User: The target is an N-acetyltransferase domain-containing protein from Cyanobacteriota.

Target sequence: MKYSQIQFSQSLADIDLSQLQELFNLAAFWAKGRSIKDWGIALANSEPVISIWDRELLIGFARATSDGIYRATIWDVVIHPDYQGNGLGSKLVETVLSHPRMQKVERVYLMTTHQREFYEKIGFQVNNTTTMVLDNQSNFDAFVSEEICLQESL

Starting minibinder: LDVFDGMSPGDLKRLKKILLKAMKKAKKERRALRAKGQRPPAGFLSFLSKKNKKEVAAILRANGIDPDSHRVQRQVAVLAGILVAQQ

Modelled complex:
């Protein structure tokens, strides 16, 4: 049956790291250029990790970090451009949320710039509480370089 | 992948050899299954044969690593995936 060719998997053994890298280079500008080794580290420290396959082709991905009880965050939700607009993205997020590591967690977070309405339809709400961020690479390098130059004039 | 820290170098090298060979074979088999519309086996260690699972478990136990640990099994699968991707 051709209509049952799309398969969801939560097995790390299924994930072809080269295809994962290619998918993100194609569809996820913010995560372009992630190395195979770093992807391995991220996957080893994420659960659930859900991949979507059209036969041999990786067409969707999501991962979460979760303590299993209080807090979880969904990361890196991507659908291959040729497969968008068919409800696959919402099914992917719902599959993450129904996973045992997620389904009883008190609060589940994510960050989105352009997909607010999509996540609101699934049940997410805009979080009006203050979120604080420490950027160890970009912001620290930029902030430290600027402050160090000012302080070193000295 | 910290579960492998402290393994003897010889055992780690042997483990990596088993994992690489097994994952290369499994990728070929999974490709064939998916081409036929069939679902590959689930599980973090499903890429390992029964014989290879026993051998991997023995190597891990010899180094004080619990082969039945969920965290260990996940890191074994990830290590195998990294090794294949870096070929």
């Amino acid at each position: 049956m051709k209509y049952s060719q799309i398969q969801f998997s939560q097995s790390l053994a299924d994930i072809d790291l080269s295809q994962l890298q290619e998918l993100f280079n194609l569809a996820a500008f913010w995560a372009k250029g992630r190395s195979i080794k770093d992807w391995g580290i991220a996957l080893a420290n994420s659960e659930p990790v859900i991949s979507i396959w059209d036969r041999e082709l990786l067409i969707g991905f999501a991962r979460a970090t979760s303590d299993g009880i209080y807090r979880a965050t969904i990361w890196d939700v991507v659908i291959h451009p040729d497969y968008q607009g068919n409800g696959l993205g919402s099914k992917l997020v719902e599959t993450v949320l129904s996973h045992p590591r997620m389904q009883k967690v008190e609060r589940v977070y994510l960050m989105t710039t352009h997909q607010r309405e999509f996540y609101e339809k699934i049940g997410f709400q805009v979080n009006n509480t203050t979120t604080m961020v420490l950027d160890n690479q970009s912001n620290f390098d930029a902030f430290v370089s600027e402050e160090i130059c000012l302080q070193e004039s000295l | 992948l910290d579960v492998f820290d402290g393994m003897s170098p010889g055992d780690l090298k042997r483990l990596k050899k088993i994992l690489l060979k097994a994952m290369k074979k499994a990728k070929k088999e999974r490709r064939a299954l998916r081409a036929k519309g069939q679902r590959p086996p689930a599980g973090f260690l499903s890429f390992l044969s029964k014989k290879n699972k026993k051998e991997v478990a023995a190597i891990l136990r010899a180094n004080g690593i619990d082969p039945d640990s969920h965290r260990v099994q996940r890191q074994v699968a990830v290590l195998a995936g990294i090794l294949v991707a870096q070929q």

Expert: All structures and outcomes here come from computer predictions, not from laboratory measurements.

User: Binder R39, in a loop, hydrogen-bonds to the backbone of target F8. What does R39Q do?

Expert: The design ranks about the same, so R39 stays. Glutamine keeps that bond and rests against target Q7, suggesting that the positive charge is dispensable.

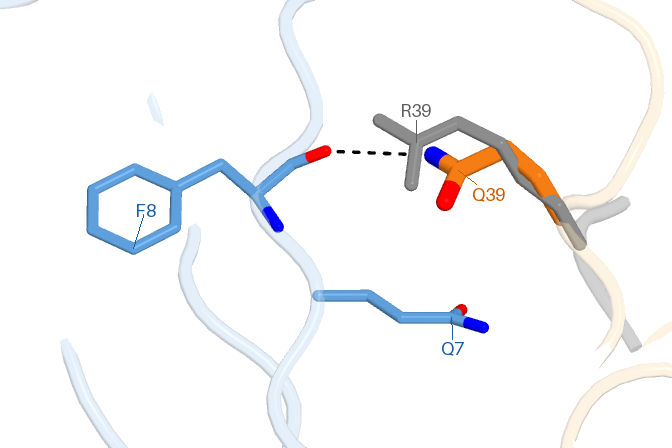
R39Q beside target Q7 and F8, with the old side chain gray, the new one orange and target residues blue. Throughout, dashed lines are the polar contacts of just the one model drawn; the discussion ignores those that don't recur across predictions.

User: G81, in binder helix 3, only grazes target L17. What about G81A?

Expert: Predicted binding is stronger, making this the best design so far. Alanine packs against L17, probably filling a hydrophobic gap while steadying the helix. Binder A42 and A77 gain contacts with target S11 and L12, while binder M23 and A35 lose theirs with target A13 and R55.

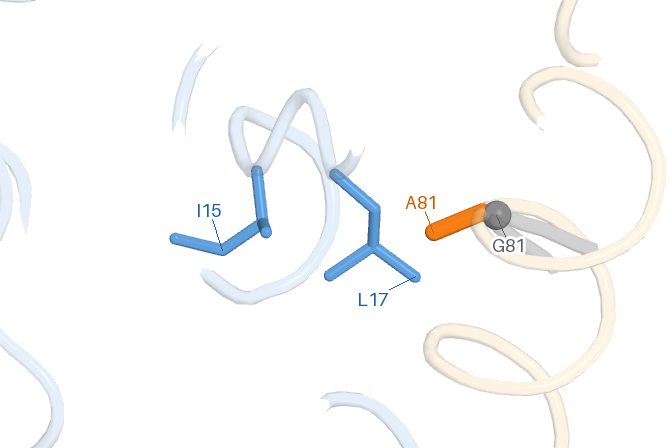
G81A with target I15 and L17.

User: With A81 in place, how does P40I fare? This binder loop proline lightly brushes target Q7 and D14.

Expert: It ranks lower, and P40 remains. Isoleucine engages those residues no better, and the contact shifts elsewhere don't explain the drop. Proline's rigidity may help shape the loop.

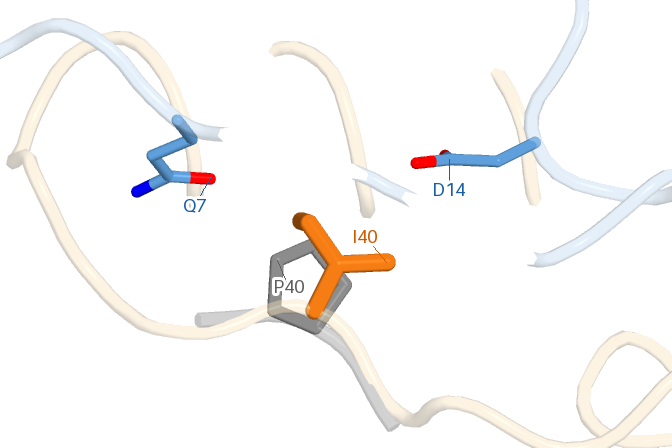
P40I with target Q7 and D14.

User: R34, in binder helix 1, forms a salt bridge with target D14, lies against W53 and R55, and bonds to R55's backbone. What happens with R34H?

Expert: Computed binding goes down, so R34 is kept. Histidine holds the W53 and R55 contacts, but D14 loses its salt bridges to both this position and binder R30. Arginine's reach and charge probably matter here.

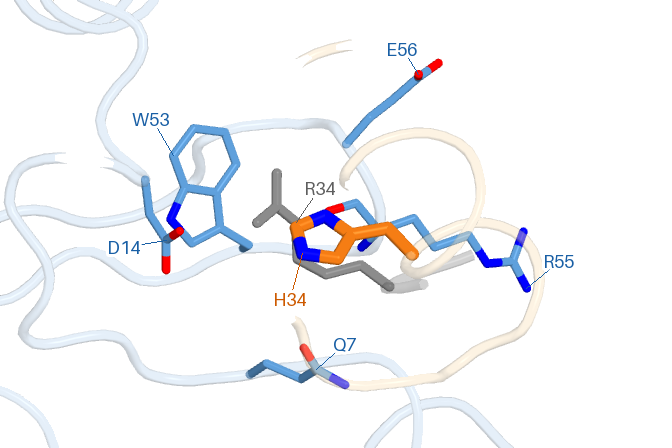
R34H among target Q7, D14, W53, R55 and E56.

User: And F47E, where the binder's loop skims target A13?

Expert: That scores below the best design so far and is dropped. Glutamate finds no stable contact, and binder A42 and G43 lose their backbone hydrogen bonds to target S11. The aromatic ring may help position the loop.

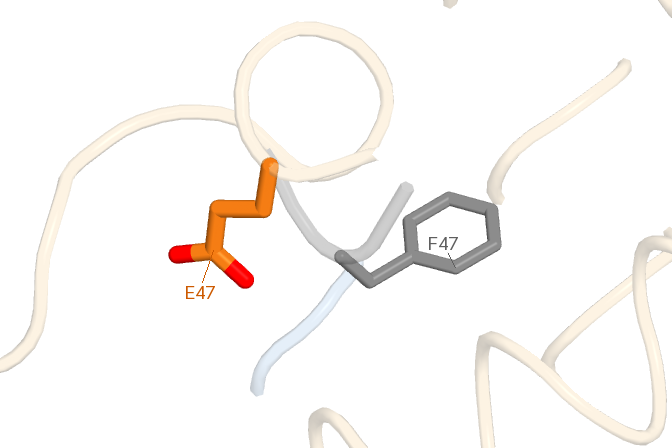
F47E, with the old binder laid onto the new pose and no target residue near enough to draw.

User: K27, in binder helix 1, hydrogen-bonds to the backbone of target I15. What comes of K27R?

Expert: The ranking is essentially unchanged, so lysine stays. Arginine keeps the bond and adds packing and a salt bridge with target D16. Binder R30 stops packing against target A13, which might offset the gain.

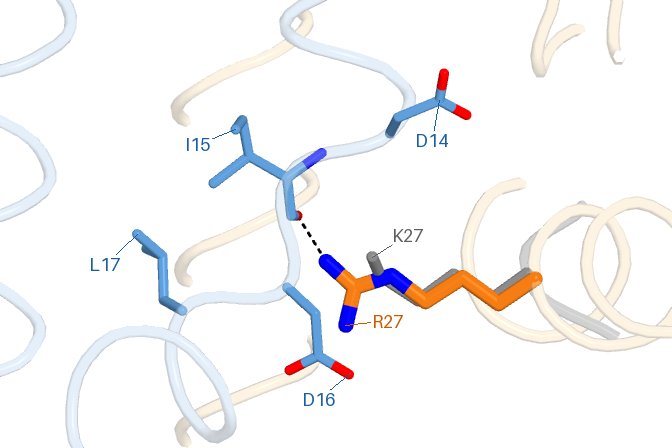
K27R alongside target D14, I15, D16 and L17.

User: H70, in binder helix 3, leans on target E47 and hydrogen-bonds to it. How does H70N compare?

Expert: Predicted binding is weaker, and H70 is retained. Asparagine hardly reaches E47, so it is probably too small to replace the ring's packing and hydrogen bond.

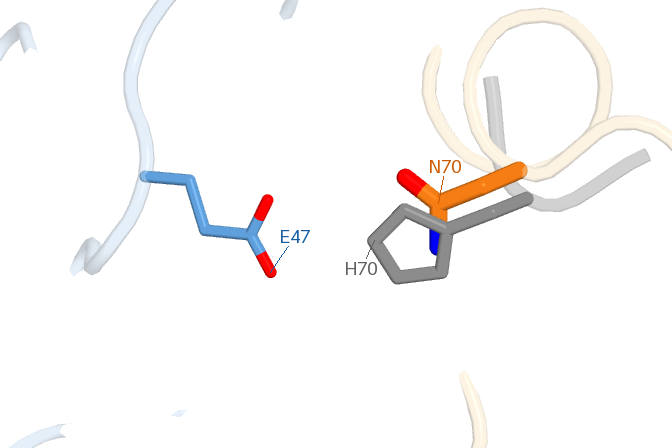
H70N with target E47.

User: Binder R74, on that helix, packs against target L12 and E47, forms a salt bridge with E47, and bonds to the backbones of L43 and S46. What about R74T?

Expert: The design ranks far worse and is set aside. Threonine touches target L12 and A44 but makes none of those polar contacts, and binder A42, H70 and A77 also lose contacts. Arginine's long, charged side chain appears to anchor this region.

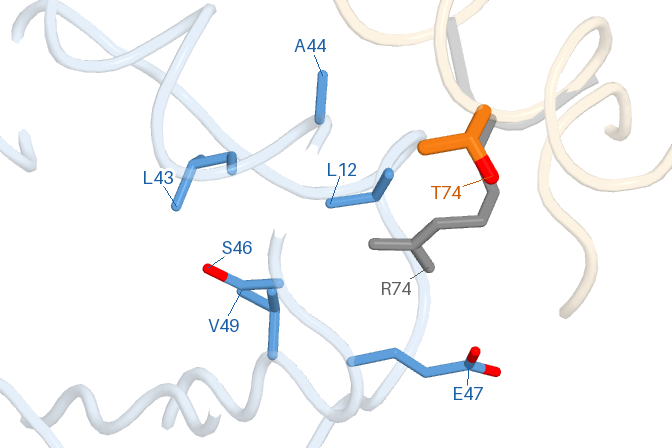
R74T among target L12, L43, A44, S46, E47 and V49.

User: I82, in binder helix 3, sits against target L17 and G40. What does I82P do?

Expert: Computed binding goes down sharply, so I82 stays. No reliable bound arrangement emerges. Proline lacks a backbone amide hydrogen and likely disrupts the helix.

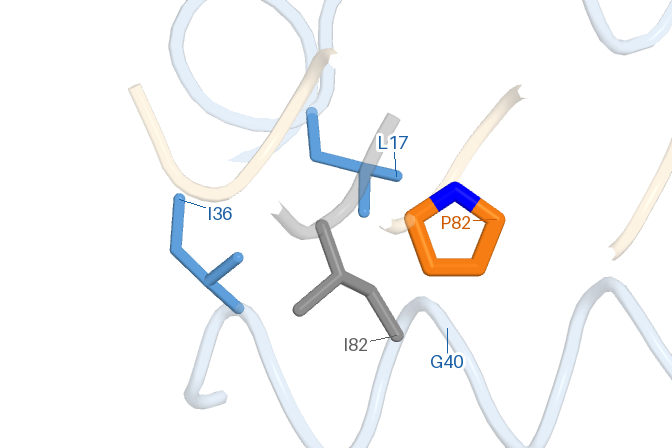
I82P with target L17, I36 and G40.

User: Binder Q38, in the loop, hydrogen-bonds through its backbone to target Q7. How about Q38K?

Expert: It scores roughly level and is not carried forward. Lysine makes the same backbone bond, which presumably depends little on the side chain.

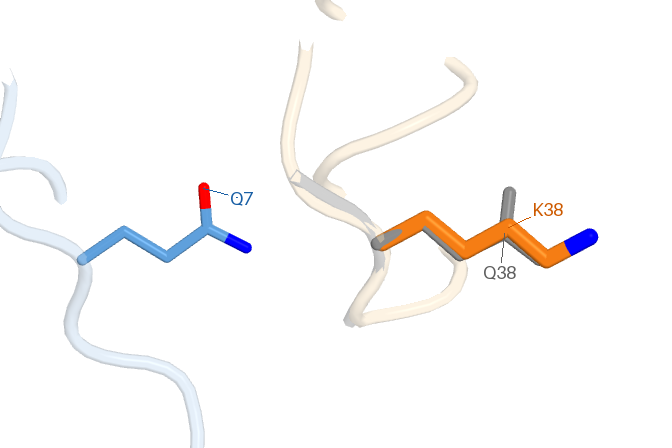
Q38K with target Q7.

User: V78, in binder helix 3, nestles against target G40, L43 and A44. What follows from V78E?

Expert: Predicted binding is much weaker, and valine is kept. The binder cannot be placed with confidence. Burying a charge against this nonpolar patch is probably costly.

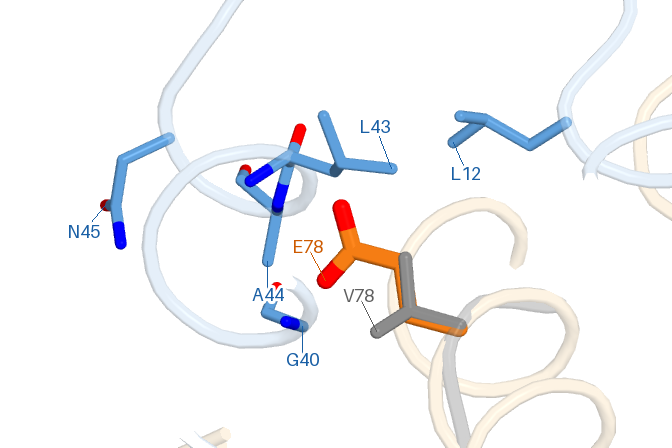
V78E laid onto the earlier design's pose, with target L12, G40, L43, A44 and N45.

User: Back at binder I82, against target L17 and G40, how does I82R fare?

Expert: It ranks far lower, leaving I82 in place. Arginine still touches both residues, so the contacts alone don't explain it. A long, charged side chain plausibly suits this hydrophobic surface poorly.

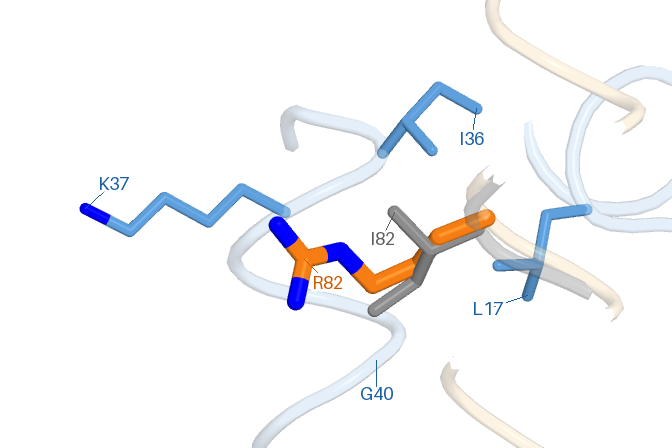
I82R with target L17, I36, K37 and G40.

User: Its binder neighbor A81 rests on target L17. What about A81R?

Expert: This substitution scores far below the best design so far and is discarded. Its placement is too uncertain to read contacts from. Since alanine also outranks glycine, the space seems to suit a small nonpolar group.

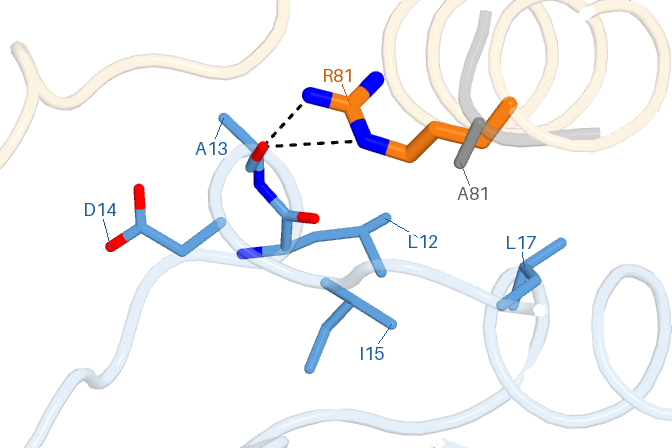
A81R among target L12, A13, D14, I15 and L17.

User: F44, in the binder's loop, lies against target S11 and L12. What happens with F44E?

Expert: Computed binding goes up, and E44 joins A81 in the best design so far. Glutamate still touches L12 and adds a hydrogen bond to its backbone, which phenylalanine's ring cannot make. That likely outweighs the lost bond between binder A42 and target S11.

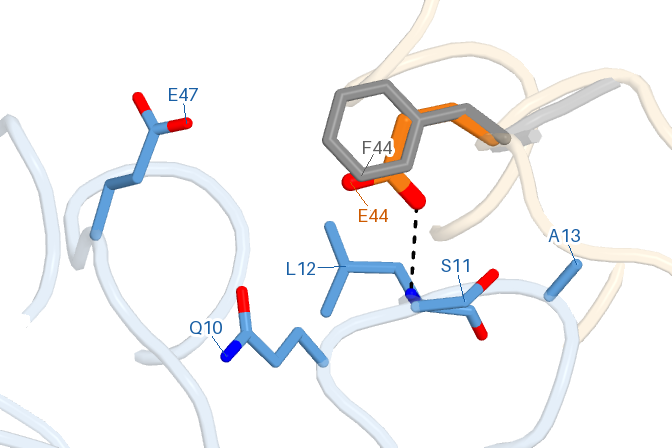
F44E with target Q10, S11, L12, A13 and E47.

User: R31, in binder helix 1, touches target E56. And R31K?

Expert: Predicted binding holds about steady, so R31 remains. Lysine touches E56 too, suggesting that either long, positive side chain serves.

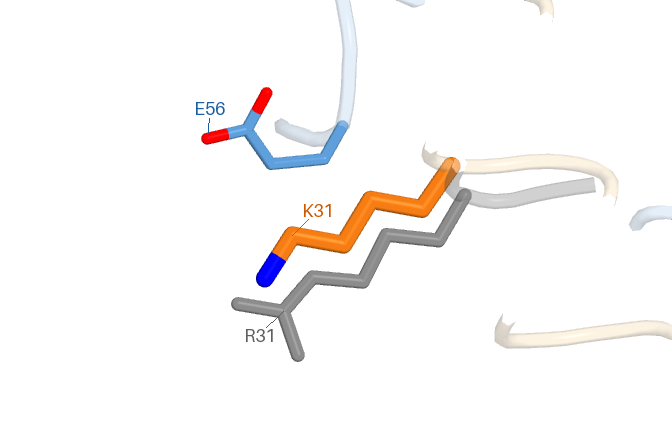
R31K with target E56.

User: Binder E44 now contacts target L12 and bonds to its backbone. What does E44D do to that loop?

Expert: The design ranks higher, and D44 is carried forward. Aspartate keeps both interactions, and binder F47 settles against target A13. The shorter side chain may draw the loop closer or sacrifice less flexibility on bonding.

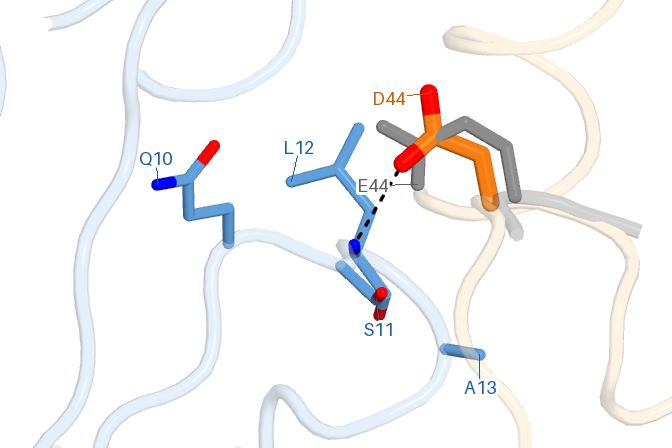
E44D with target Q10, S11, L12 and A13.

User: In this design, binder R74 in helix 3 touches target L12, pairs with E47 and bonds to the S46 backbone. How does R74P compare?

Expert: It ranks worse, so arginine stays. Proline only grazes target L12 and A44. As with threonine, losing the polar contacts is the likely cause, and proline may also strain the helix.

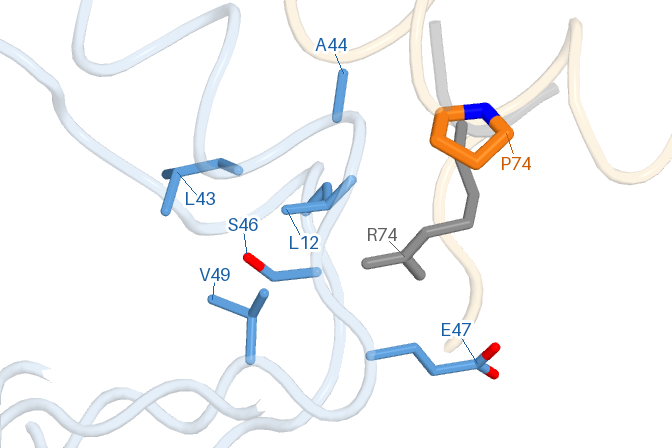
R74P among target L12, L43, A44, S46, E47 and V49.

User: Which design is best overall?

Expert: The one carrying G81A and F44D, the latter reached through F44E. It ranks far higher than the start, with a confidently predicted interface.

Its sequence: LDVFDGMSPGDLKRLKKILLKAMKKAKKERRALRAKGQRPPAGDLSFLSKKNKKEVAAILRANGIDPDSHRVQRQVAVLAAILVAQQ

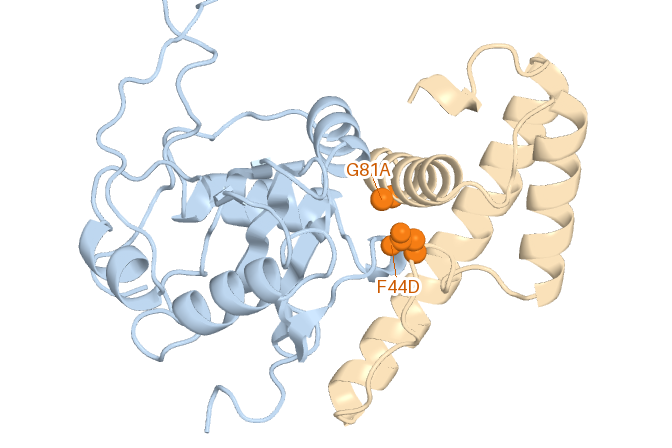
The final complex, with the target pale blue, the binder pale orange and side chains that differ from the start as orange spheres.

User: What does this target want from a binder?

Expert: The predictions favor an intact helix 3 with a compact nonpolar face: binder V78 against target G40, L43 and A44, a small A81 against L17, and I82 against L17, I36 and G40.

Around that face, they favor long, positive side chains reaching the target's acids, especially binder R74 to target E47 and binder R34 to target D14, with binder H70 also bonding to E47. In the binder's loop, they prefer a short hydrogen-bond acceptor, D44, at the backbone of target L12, while P40 and F47 probably support the loop's shape. Binder positions 27, 31, 38 and 39 tolerate the polar substitutions tried.

The predictions argue against glutamate at binder 47 or 78, arginine at 81 or 82, proline at 74 or 82, and smaller side chains that give up the polar contacts at 34, 70 and 74.